A nanobody against a RidA family protein, mutation by mutation

The target is a RidA family protein from Pseudomonadota: MIIRTNPDVGYLGADIFDAFAFRQSVKAGDTYYYAGVAPLKGTLDSLELVGKDDMTAQFNYILDVIDACLKADGLDRSKLATWTFYTTDIKAFMEVMPGILGPWVGEHRPSSTTVEVRAFVHPDQLLEITATAVAA

The starting nanobody, numbered sequentially rather than by an antibody scheme: QVQLQESGGGLVQAGGSLRLSCAASGNIYGTPLMGWYRQAPGKEREFVAAILSNGYRKYADSVKGRFTISRDNAKNTVYLQMNSLKPEDTAVYYCASDFGRYWGQGTQVTVSS

All structures and effects described here come from comparing computed models of the complex, and none has been measured.

1. Within the binder, the P32Y and L52V mutations increase predicted affinity for the target. In CDR1, P32 has no stable partner, while tyrosine just reaches target V121. In CDR2, L52 rests against target A19 and F20, whereas the shorter valine only grazes A19. These light touches hardly explain the gain, though binder L33 now meets target L44 and binder K58 settles against target D15. This mutant becomes the running best.

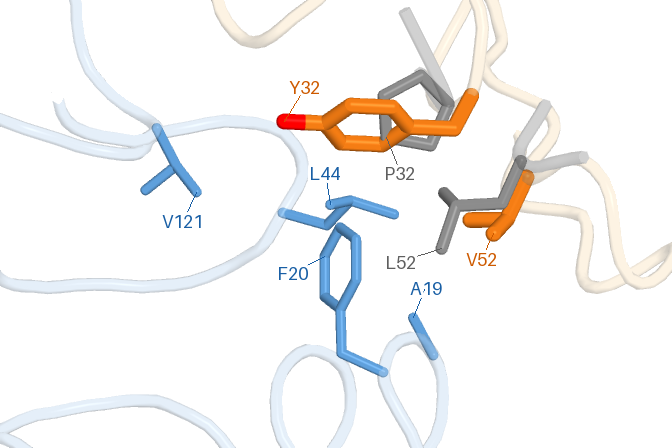
L52V and P32Y near target A19, F20, L44 and V121, with old side chains gray, new ones orange and target residues blue. In every panel, a dashed line is a polar contact in that particular model; the text goes by what most predictions agree on, which may be fewer bonds.

2. Binding is evaluated for Y56M with F99Y, which hurts it in the prediction. At CDR2 position 56, methionine keeps target D18 and A19 but exchanges L44 for D15. At CDR3 position 99, tyrosine keeps target L44 and L47 but exchanges F20 and V121 for H122. Both mutations trade hydrophobic partners for more polar ones, a plausible cost, and neither is kept.

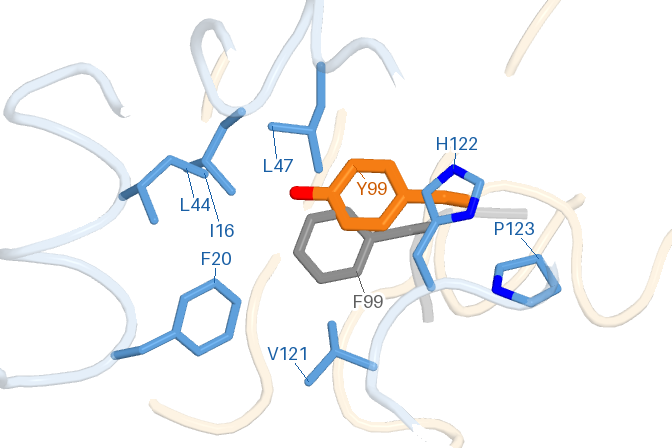
F99Y among target F20, L44, L47, V121 and H122.

3. The bottom line on F99W with R101V is improved predicted binding. Tryptophan retains target F20, L44 and L47 and adds I16 and H122 in place of V121, so its larger ring may fill this mostly hydrophobic patch better. Nearby in CDR3, valine gives up arginine's hydrogen bond to the target F120 backbone but lies against H122 as well as P123. Framework Y37 also gains a hydrogen bond to the target D45 backbone. Both mutations carry forward and share the credit.

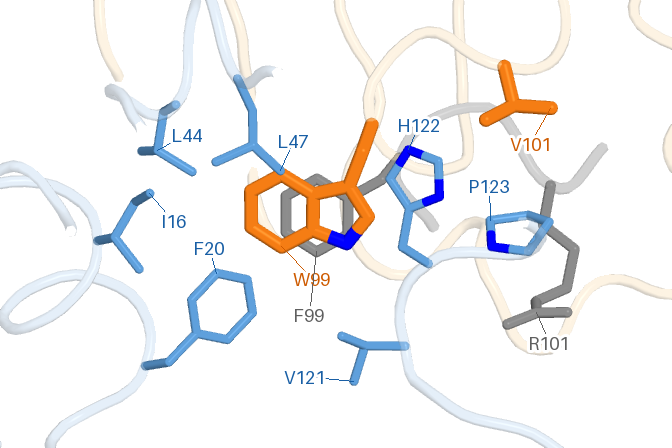
F99W and R101V with target I16, F20, L44, L47, H122 and P123.

4. When V52A and Y56V are introduced, the modelled complex is weaker. Binder position 52, by now resting on target F20, switches to A19, and position 56 no longer reaches target L44. Shrinking these CDR2 side chains probably costs more than the new backbone hydrogen bonds from binder Y32 and N54 repay. The running best stands.

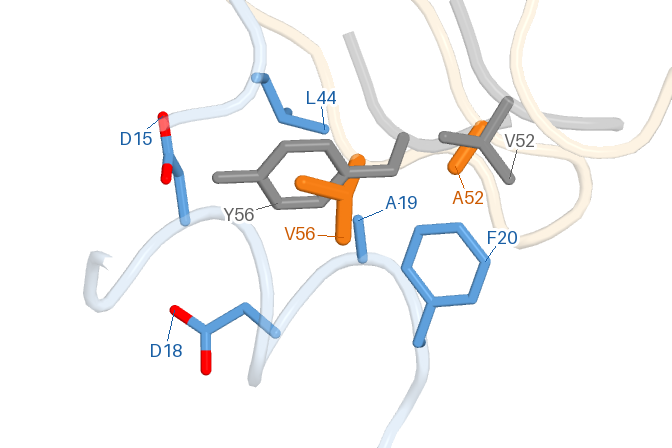
Y56V and V52A beside target D18, A19, F20 and L44.

5. The G30Y and D98G mutations greatly increase the binder's predicted affinity. G30 in CDR1 has no lasting contact, but tyrosine hydrogen-bonds to the target F120 backbone and lies against H122 and P123. In CDR3, D98 leans on target P123, while glycine only brushes it and H122. Binder Y102 also gains target P123. Removing the aspartate may make room for the new ring, although the two effects cannot be separated. Both join the running best.

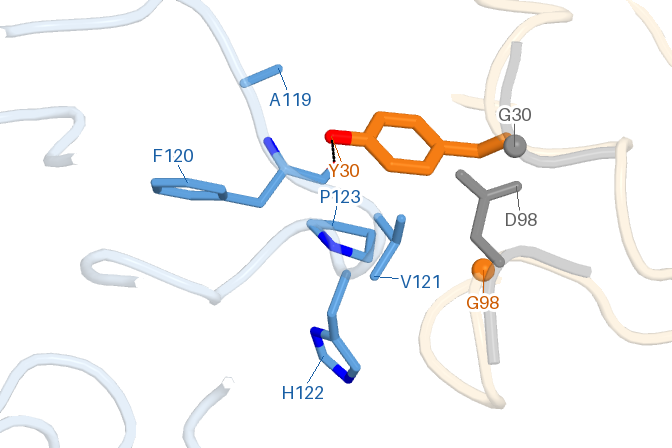
G30Y and D98G along the target loop from A119 to P123.

6. Evaluated together, Y29A and Y30H are predicted to hurt binding. Alanine loses Y29's faint touch on target F120 and V121. Histidine keeps the bond to the target F120 backbone and the contact with P123, but not H122. Binder Y32 and W99 also lose the hydrogen bonds they make to the target V121 backbone in the running best. Preserving the F120 bond alone seems insufficient, and the pair is dropped.

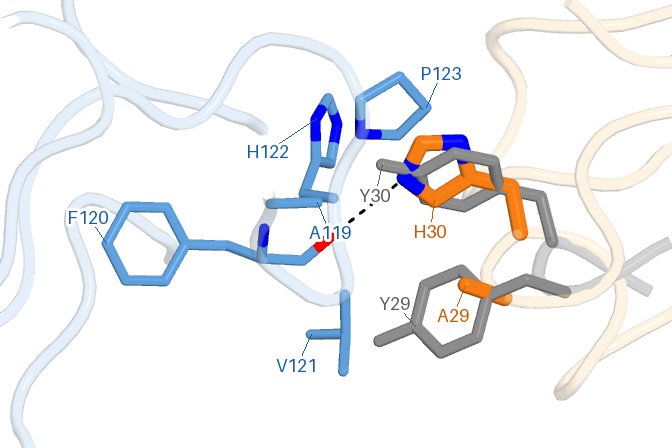
Y30H and Y29A near target F120, V121, H122 and P123.

7. For Y56K with G98R, the result is far poorer predicted binding. Lysine keeps only target A19, giving up D18 and L44. Arginine bonds to the backbone of target F120 and V121 and covers H122 and P123, but binder Y30 loses its hold on that same loop. The arginine appears to displace the tyrosine, so its new contacts come at a price. Neither mutation is retained.

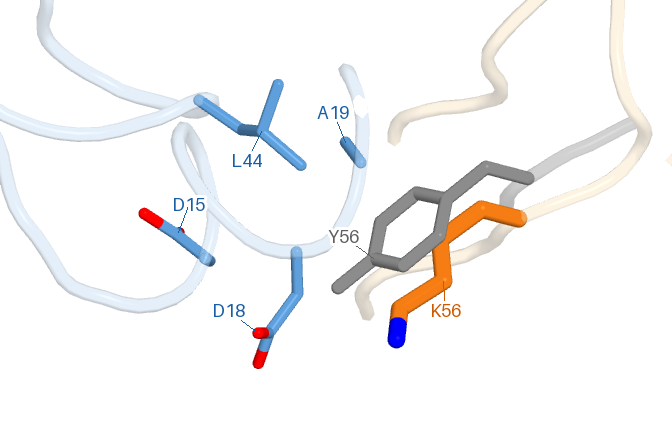
Y56K beside target D15, D18, A19 and L44.

8. When L33N and V52A are introduced, the complex is expected to be much weaker. L33 in CDR1 sits against target L44, a natural pairing of hydrophobic side chains, and the polar asparagine finds no steady partner. A52 still meets target F20, but binder Y30 loses target F120 and H122, suggesting that the disturbance spreads beyond the mutated sites. The running best is unchanged.

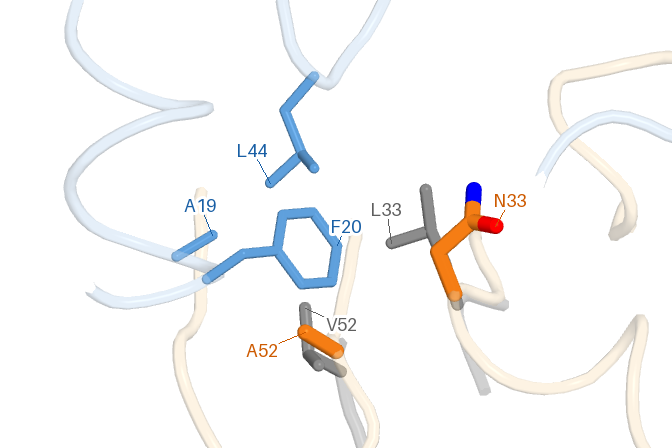
V52A and L33N with target A19, F20 and L44.

9. Within the binder, Y30K and V101I sharply decrease computed affinity. Lysine retains none of the tyrosine's contacts with target F120, H122 and P123, perhaps because a flexible, charged chain cannot offer the flat face of a ring. Isoleucine adds target H122 to P123, but binder Y102 leaves that proline and W99 loses its bond to target V121. Both mutations are discarded.

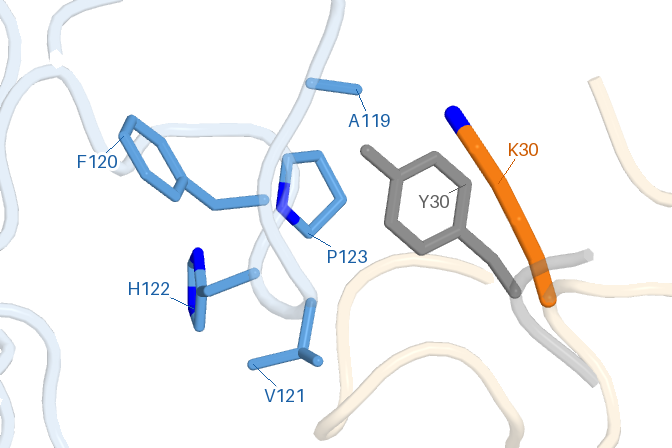
Y30K and the target loop from A119 to P123.

10. Binding is modelled for Y29T with G98S, and it suffers. Threonine loses the glancing contact with target F120 and V121, while serine sits more firmly on target P123 than glycine does. Binder W99 loses its hydrogen bond to target V121. Even a small side chain at 98 may unsettle its neighbor, though Y29T could equally be responsible. The running best stays.

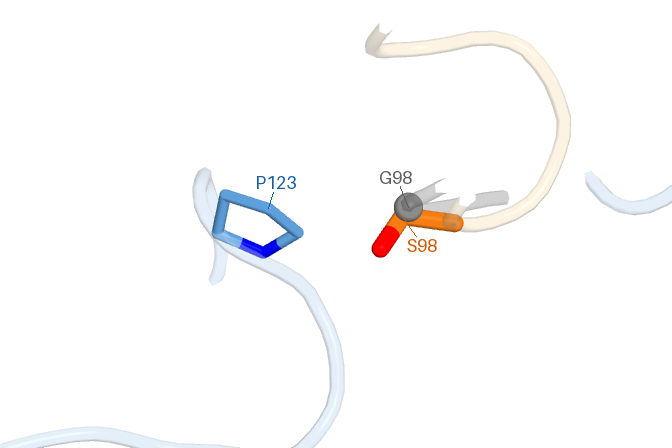
G98S next to target P123.

11. The verdict on Y29I with W99F is poorer predicted binding. Isoleucine, like the tyrosine before it, only skims the target. Phenylalanine touches target F20, L47, V121 and H122 but misses I16 and L44, and it lacks the ring NH with which tryptophan can donate a hydrogen bond. The backbone bonds from binder positions 30, 32 and 99 all disappear, which probably contributes. This mutant is set aside.

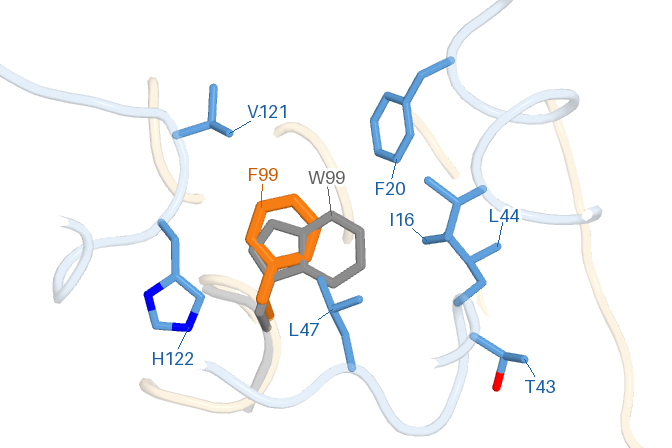
W99F among target I16, F20, L44, L47, V121 and H122.

12. With Y29A and N54Y in place, the predicted complex is weaker. At CDR2 position 54, tyrosine keeps the hydrogen bond to the target A19 backbone and adds packing there, while alanine loses only a marginal touch on target F120 and V121. The contacts do not readily explain this outcome. Neither mutation carries forward.

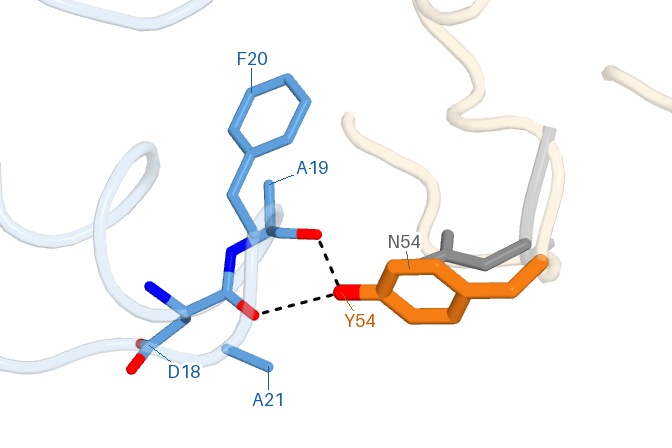
N54Y beside target D18, A19, F20 and A21.

13. The Y30V and Y102F mutations decrease the binder's expected affinity. Valine just grazes target P123, losing H122 and the F120 hydrogen bond, and binder W99 loses its bond to target V121. In CDR3, F102 lies on target P123 as tyrosine does, so position 30 is the likelier cause. The running best keeps both tyrosines.

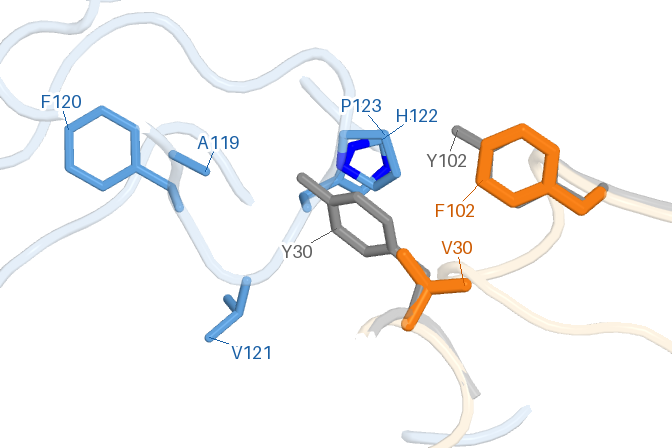
Y30V and Y102F near target F120, V121, H122 and P123.

14. Assessed as a pair, Y30R and Y32S hurt predicted binding. Arginine bonds to the backbone of target F120 and V121 and keeps P123, but leaves H122. Y32 rests on target F20 and V121 and bonds to the V121 backbone, whereas serine scarcely reaches F20. Binder W99 also loses target I16 and its V121 bond, hinting that these aromatic side chains support one another. The pair is dropped.

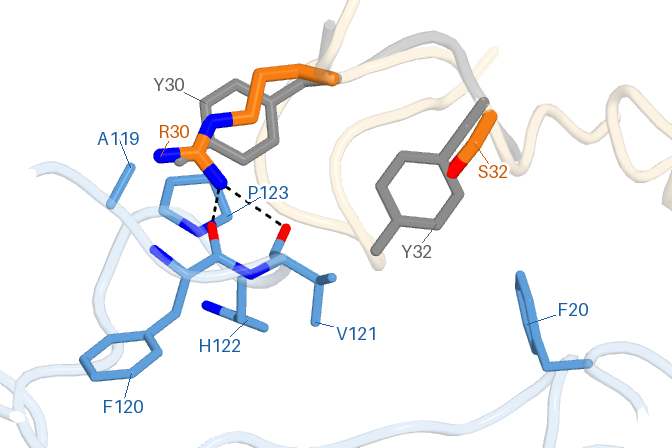
Y30R and Y32S with target F20 and the loop from A119 to P123.

15. The bottom line on Y32I with G98H is much poorer modelled binding. Isoleucine retains only a faint touch on target F20. Histidine bonds to the target V121 backbone and presses on V121 and P123, while binder Y30 loses target F120 and H122, and W99 loses its backbone bond. As with arginine, bulk at position 98 seems to compete with existing contacts. The running best holds.

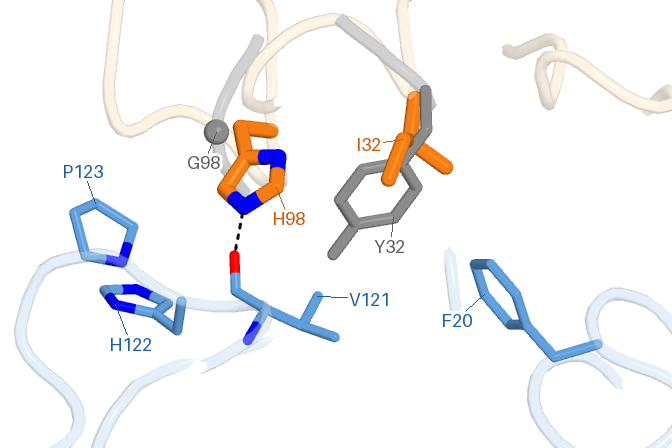
G98H and Y32I near target F20, V121, H122 and P123.

16. When L33Q and K58R are introduced, the computed complex is weaker. In CDR2, arginine preserves lysine's salt bridges to target D15 and D45 and its contact with L44. Glutamine, however, only brushes target L44. Together with the L33N mutant, this suggests that position 33 needs a hydrophobic side chain, although neither mutant tests it alone. Both mutations are left behind.

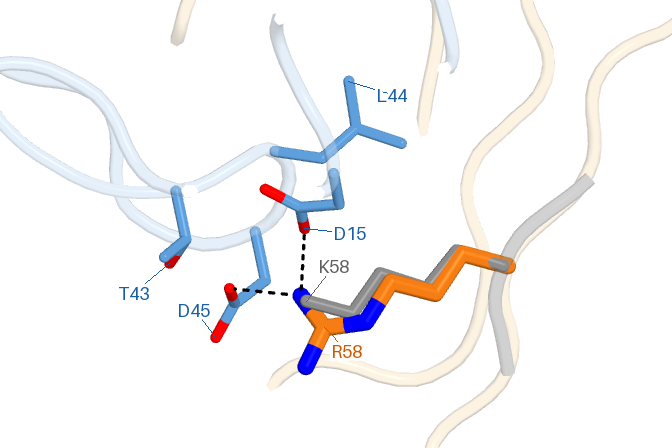
K58R among target D15, T43, L44 and D45.

The best design overall is mutant 5, which carries G30Y, P32Y, L52V, D98G, F99W and R101V. It is predicted to bind far better than the starting nanobody, and its interface is modelled with confidence.

Its sequence is: QVQLQESGGGLVQAGGSLRLSCAASGNIYYTYLMGWYRQAPGKEREFVAAIVSNGYRKYADSVKGRFTISRDNAKNTVYLQMNSLKPEDTAVYYCASGWGVYWGQGTQVTVSS

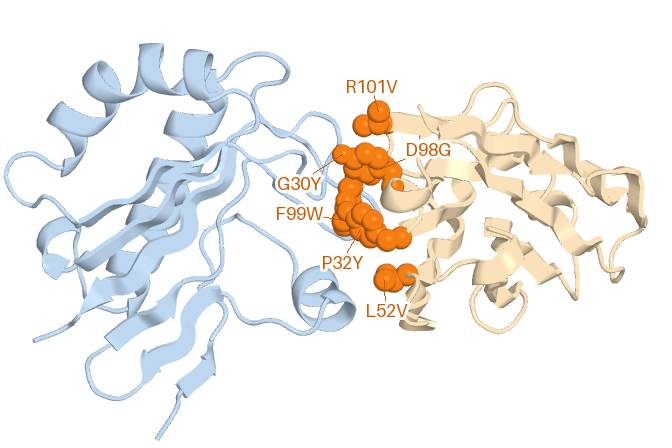
The whole final complex, with the target pale blue, the binder pale orange and side chains that differ from the start as orange spheres.

For this target, the predictions favor aromatic side chains that both cover nonpolar surface and hydrogen-bond to the backbone of its F120 to P123 loop. Binder Y30 bonds to target F120 and lies against H122 and P123. Binder Y32 and W99 bond to target V121, with the tryptophan also spanning target I16, F20, L44 and L47. Around them, the favored design places hydrophobic L33 and aromatic Y56 on target L44, V52 on target F20, and V101 and Y102 on target P123. A positive side chain at binder position 58 pairs with target D15 and D45, and glycine at 98 appears to leave room for Y30.

The predictions argue against bulk at binder position 98, polar residues at 33, and smaller or nonaromatic replacements at 30, 32, 56 and 99. They also favor keeping binder Y29, since every mutant that replaces it fares worse despite its light contact. Because the mutations all come in pairs, each preference at a single position remains an inference.